The surface we are looking at is a helix and the strand beside it, on a ribosome-associated protein of the HPF/RaiA family. It mixes charged side chains with a few small, greasy ones, and our binder, a nanobody, covers it with all three CDR loops. Nothing here has been measured: the structures and the effects on binding are all computational predictions.

Here is the target: MEILINSDNEVKMDQAGKDYFRAELQDSLKRFEDYVTRFEVYFSDETSNKDTPGDQKCVIEARIKGRNPEIVTSHASAQKAAFDASIDKIRTVLDRVIDQQRGH

And here is the starting nanobody: QVQLVESGGGLVQPGGSLRLSCAASGFTSDSDVILAMGWFRQAPGQGLEAVAAIFIYSGRTYYADSVKGRFTISRDNSKNTLYLQMNSLRAEDTAVYYCAAEVFYLGGPMYSEYYWGQGTLVTVSS

Numbering runs sequentially along each chain, with no antibody scheme. At the start, CDR1 lies along the target helix from Lys89 to Gln100, CDR2 meets it from Asp84 to Asp95, and CDR3 spans both helix and strand. We compare each variant with the baseline, the best design so far.

## Variant 1: D32L and F104Y

Incorporating D32L in CDR1 and F104Y in CDR3 is predicted to boost affinity greatly. Where Asp32 only grazes the target's Arg96, Leu32 makes a backbone hydrogen bond to it. Tyr104 keeps phenylalanine's packing against target Glu70, Ile71 and Val93, and adds hydrogen bonds to Glu70 and the Ile71 backbone. Meanwhile, binder Ser31 loses its bond to target Gln100. We cannot divide the credit between the edits, and both enter the baseline.

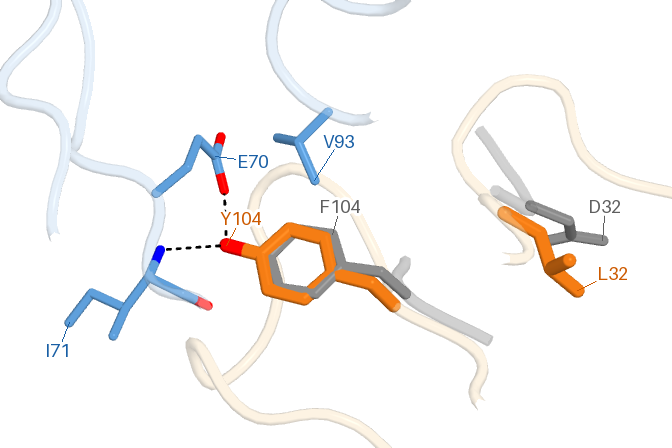
F104Y and D32L with target Glu70, Ile71 and Val93; old side chains are gray, new ones orange and target residues blue. These views use one predicted model apiece and draw its polar contacts as dashes; the text follows the consensus of the predictions, so the two can differ.

## Variant 2: S58H and Y104W

Upon making S58H in CDR2 and Y104W in CDR3, we expect the complex to form far less readily. In the baseline, Ser58 hydrogen-bonds to target Asp88 and Tyr104 lies against the strand, but this variant cannot be placed reliably. Both side chains grow, so crowding is plausible, though either edit could be responsible. We keep neither.

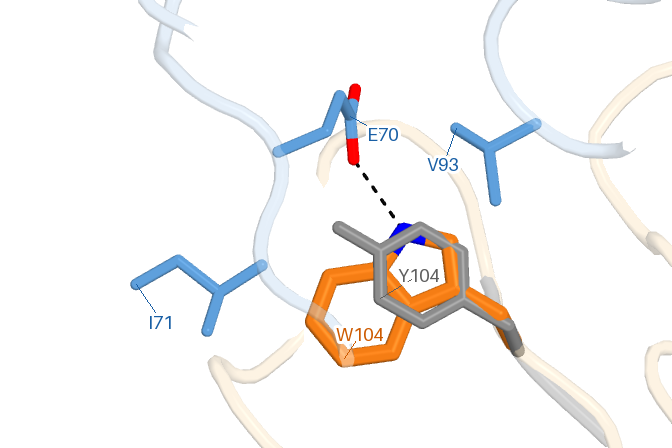
Y104W with target Glu70, Ile71 and Val93.

## Variant 3: L106N

With L106N, predicted binding weakens sharply. Leu106 in CDR3 rests on target Arg96 and Val97, whereas asparagine only brushes these and their neighbors. A polar amide is probably a poor partner for valine and the hydrocarbon stem of arginine. Leucine stays.

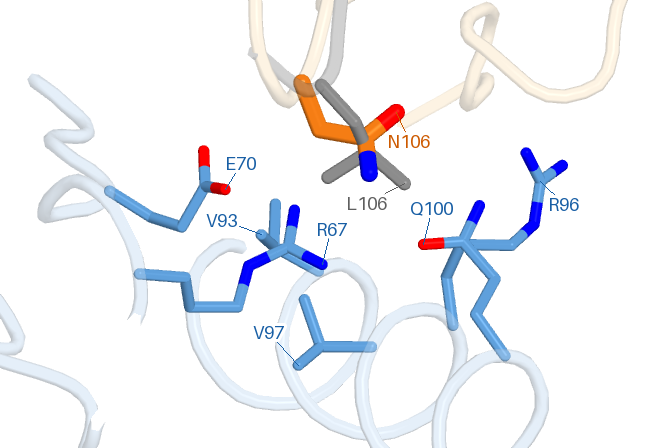
L106N with target residues including Val93, Arg96 and Val97.

## Variant 4: Y57Q

All told, the Y57Q variant is predicted to bind about as well as the baseline. Tyr57 in CDR2 hydrogen-bonds to target Arg31 and leans on Arg91 and Thr92. Glutamine still touches Thr92 and bonds to it and to Asp95, while binder Val33 loses its contact with Thr92. The gains and losses may cancel, and the baseline stands.

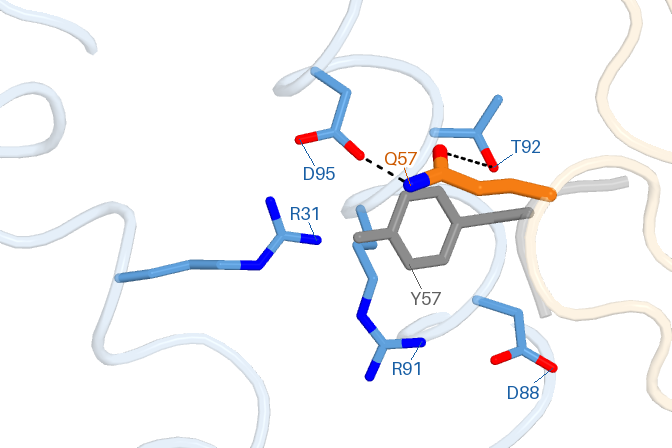
Y57Q with target residues including Arg31, Arg91, Thr92 and Asp95.

## Variant 5: Y57N

For the binder carrying Y57N, the modelled association is on par with the baseline. This shorter amide keeps tyrosine's packing against target Arg91 and Thr92, and trades the hydrogen bond to Arg31 for one to Thr92. Binder Val33 again loses touch with Thr92. The ring seems dispensable, but the edit is not adopted.

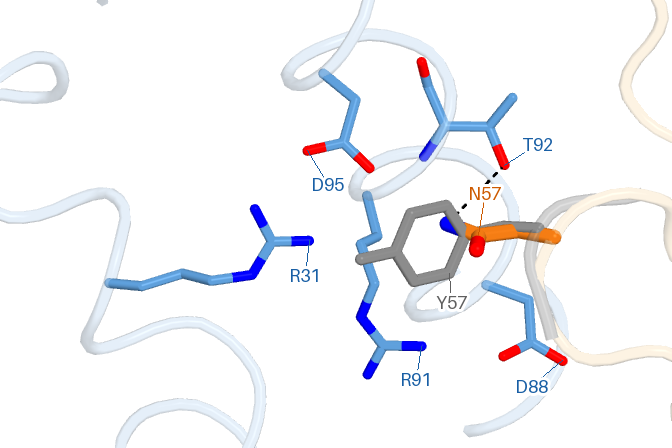
Y57N with target residues including Arg31, Arg91 and Thr92.

## Variant 6: Y114R

Incorporating Y114R is not expected to alter affinity appreciably. Neither tyrosine nor arginine makes a lasting contact with the target from this CDR3 position, which may be why the added charge matters so little. The baseline is unchanged.

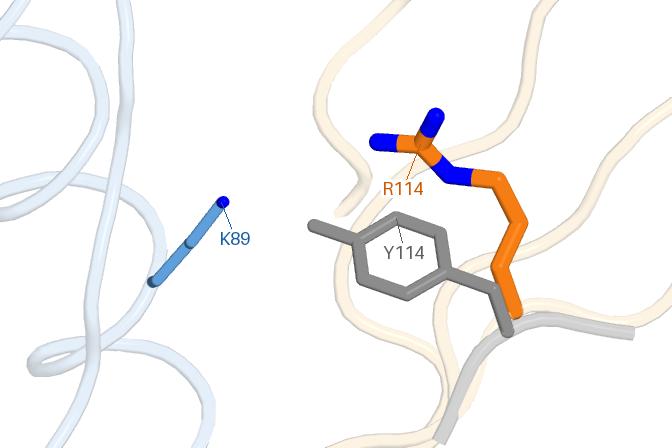
Y114R with target Lys89.

## Variant 7: L35K

Upon the L35K edit, the complex is predicted to form much less readily. Leu35 in CDR1 sits against target Lys89 and Thr92, and with lysine there, no dependable binding arrangement emerges. A likely reason is the cost of burying a positive charge next to another lysine. We keep leucine.

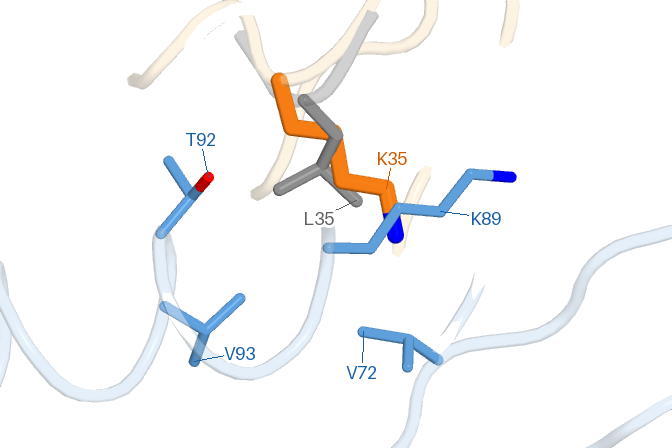
L35K laid onto the earlier design's pose, with target Val72, Lys89, Thr92 and Val93.

## Variant 8: L35V

With L35V, computed binding holds roughly steady. Valine, smaller but still hydrophobic, preserves the contacts with target Lys89 and Thr92. Elsewhere, binder Tyr57 gains packing against target Arg31 and a backbone hydrogen bond to Thr92, and binder Tyr104 reaches target Val72. These extras bring no clear advantage, so the baseline stands.

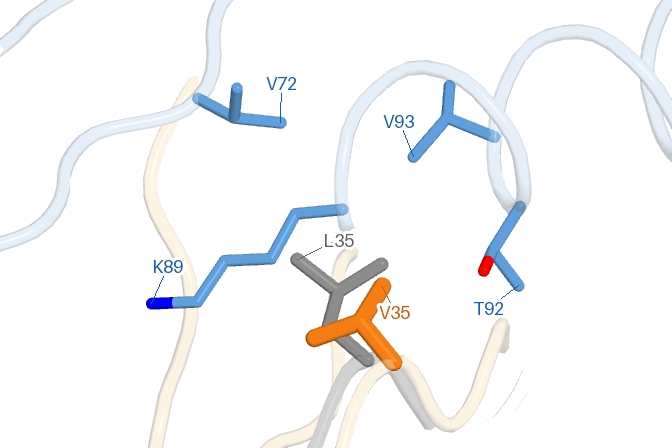
L35V with target Val72, Lys89, Thr92 and Val93.

## Variant 9: Y104L

All told, the Y104L variant is expected to bind much as the baseline does. Leucine retains only the contact with target Val93, giving up the packing and hydrogen bonds at Glu70 and Ile71. This suggests that hydrophobic contact can suffice here, and it cautions us against crediting the first variant's gain to those bonds. Tyrosine stays.

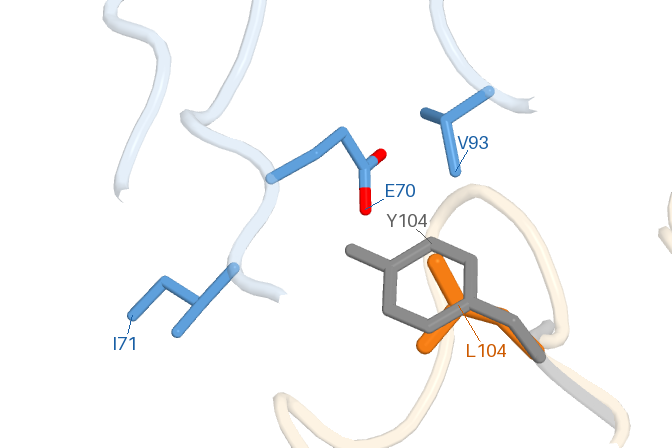
Y104L with target Glu70, Ile71 and Val93.

## Variant 10: L106Y

For the binder carrying L106Y, predicted association is level with the baseline. Like leucine, tyrosine covers target Arg96 and Val97; it also reaches Glu70 and Val93, bonding to the latter's backbone. Binder Tyr104 shifts its packing from target Ile71 to Val72. There appears to be room for a ring but little reward, and we leave the edit behind.

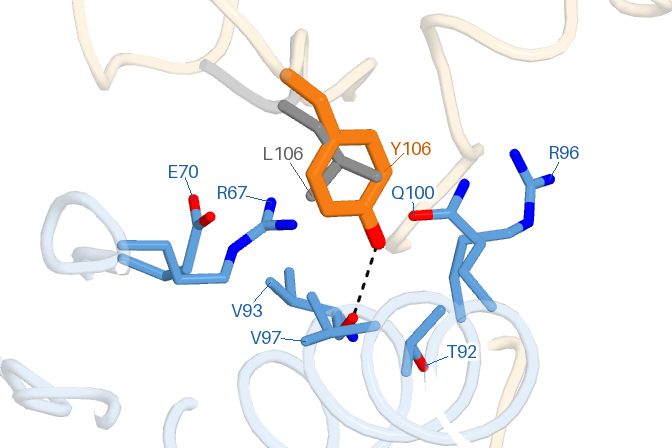
L106Y with target residues including Glu70, Val93, Arg96 and Val97.

## Variant 11: Y57T

Incorporating Y57T is predicted to boost affinity. Threonine keeps the packing against target Arg91 and Thr92 and hydrogen-bonds to Thr92 in place of Arg31, while binder Ser58 settles against target Asp88. Asparagine makes the same direct contacts without a gain, so those alone are no explanation. Perhaps the compact threonine better suits its neighbors, since binder Val33 now stays on Thr92. Y57T joins the baseline.

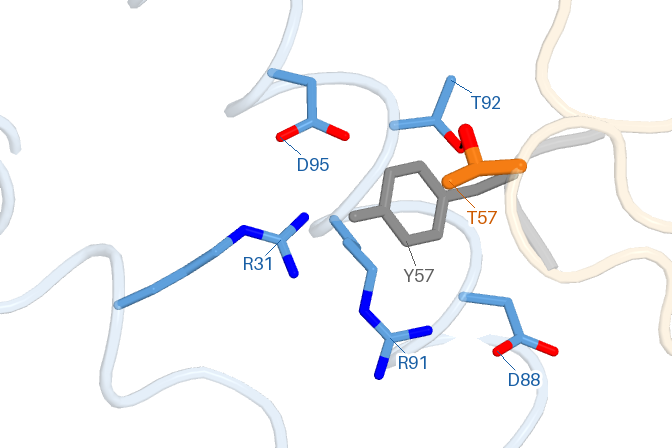
Y57T with target residues including Asp88, Arg91 and Thr92.

## Variant 12: E102Q

Upon the E102Q edit, the modelled complex forms far less readily. Glu102 in CDR3 lies against target Lys89 and makes a salt bridge with it. Glutamine offers only a hydrogen bond, and binder Ser58 also loses its packing against target Asp88. Since the two side chains are nearly the same shape, the missing charge is the likely cause. We keep glutamate.

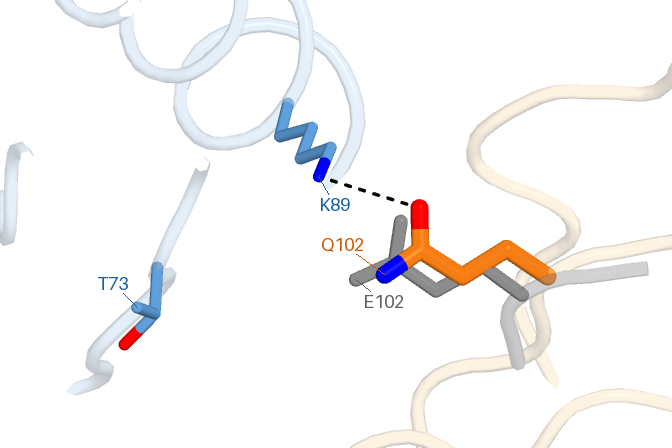
E102Q with target Thr73 and Lys89.

## Variant 13: L106V

With L106V, predicted binding improves. Valine keeps leucine's contact with target Arg96 but lets go of Val97, and binder Ser31 regains its hydrogen bond to target Gln100. A smaller hydrophobic residue may let the loops sit better along the helix, though the contacts do not establish that. We carry L106V forward.

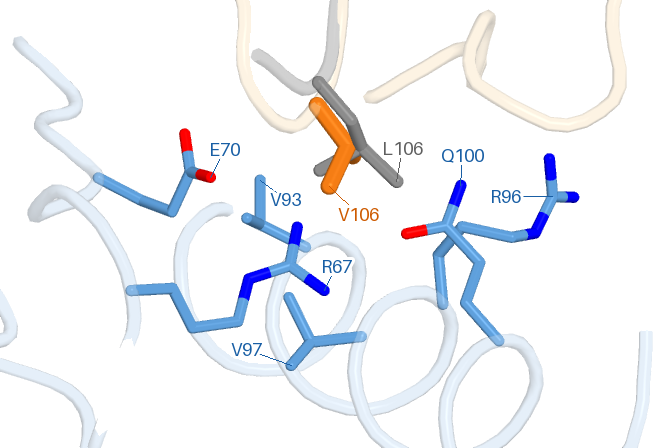
L106V with target residues including Arg96, Val97 and Gln100.

## Variant 14: M110L

All told, the M110L variant shows about the same computed binding as the baseline. Met110 in CDR3 touches target Pro69 and Ile71, while leucine touches only Ile71. The proline contact seems to add little, and methionine remains.

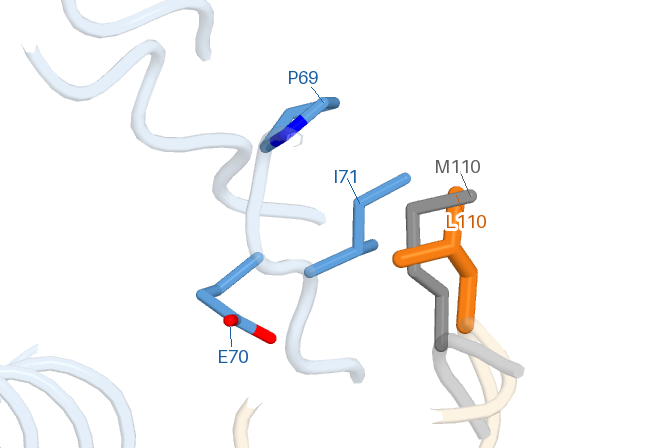
M110L with target Pro69, Glu70 and Ile71.

## Variant 15: L35G

For the binder carrying L35G, association is predicted to be strongly disfavored relative to the baseline. Glycine removes the side chain that meets target Lys89 and Thr92, and the nanobody's placement becomes uncertain. Taken with lysine and valine, this points to a need for hydrophobic bulk, although a looser backbone could also contribute. Leucine stays.

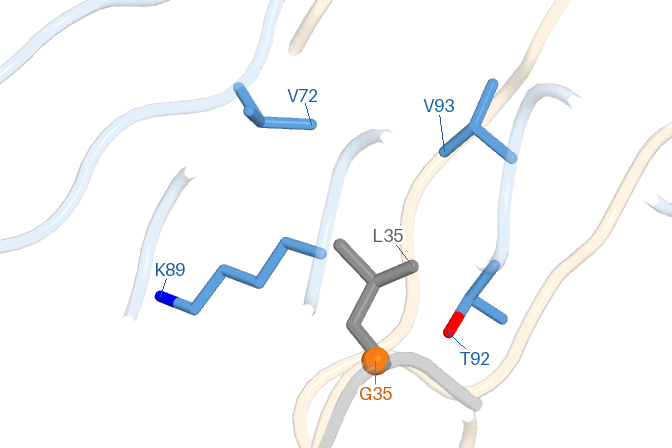
L35G laid onto the earlier design's pose, with target Val72, Lys89, Thr92 and Val93.

## Variant 16: D30N

Incorporating D30N is expected to leave affinity about where it is. This CDR1 position keeps its backbone hydrogen bond to target Arg96 and adds one to Gln100. Backbone bonding may explain why the side chain's charge matters little. The edit is not carried forward.

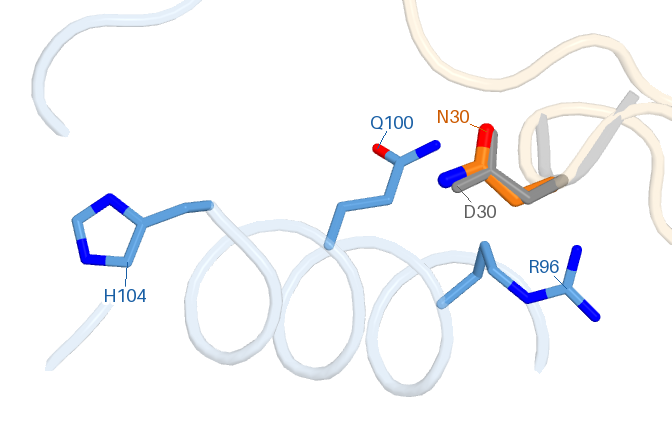
D30N with target Arg96, Gln100 and His104.

## Variant 17: I34H

Upon the I34H edit, the complex is predicted to form less readily. Both residues merely graze target Thr92 from CDR1, so direct contacts do not explain the drop. Binder Arg60 loses its packing against target Asp84, which may reflect an indirect change in how the loops sit. We keep isoleucine.

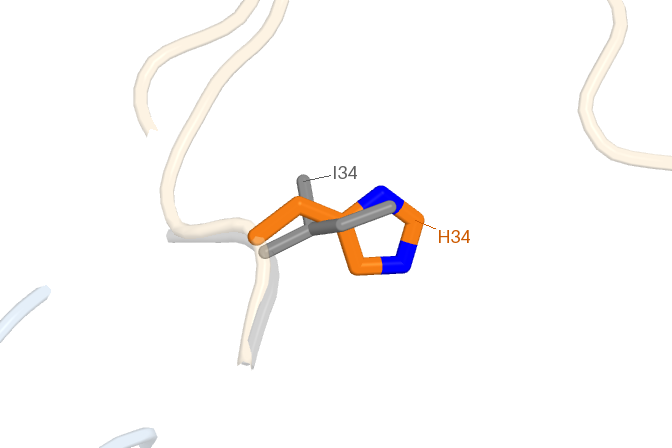
I34H, with no target residue close enough to be drawn.

## What the predictions favor

The best design overall is variant 13, which carries D32L, Y57T, F104Y and L106V. It is predicted to bind far better than the start, and its interface is modelled with confidence.

Here is its sequence: QVQLVESGGGLVQPGGSLRLSCAASGFTSDSLVILAMGWFRQAPGQGLEAVAAIFITSGRTYYADSVKGRFTISRDNSKNTLYLQMNSLRAEDTAVYYCAAEVYYVGGPMYSEYYWGQGTLVTVSS

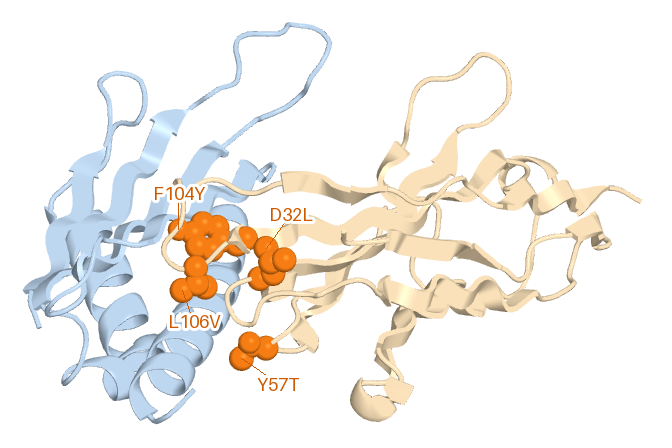
The whole final complex, with the target pale blue, the binder pale orange and side chains that differ from the start as orange spheres.

So what does this target want? Around its Lys89, the predictions favor a negative charge at binder position 102 and a hydrophobic side chain, leucine or valine, at 35. They prefer compact, branched residues at two other binder positions: threonine at 57, against target Arg91 and Thr92, and valine at 106, against target Arg96. Tyrosine or leucine serves at binder position 104, over target Val93, with leucine at binder position 32 in both cases. Methionine or leucine serves at 110, over target Ile71.

Binder Phe55 also rests on the helix, and binder Arg60 forms salt bridges with target Asp84 and Asp88, though no variant tests either. The predictions argue against neutralizing 102, against lysine or glycine at 35, asparagine at 106 or histidine at 34, and against pairing histidine at 58 with tryptophan at 104.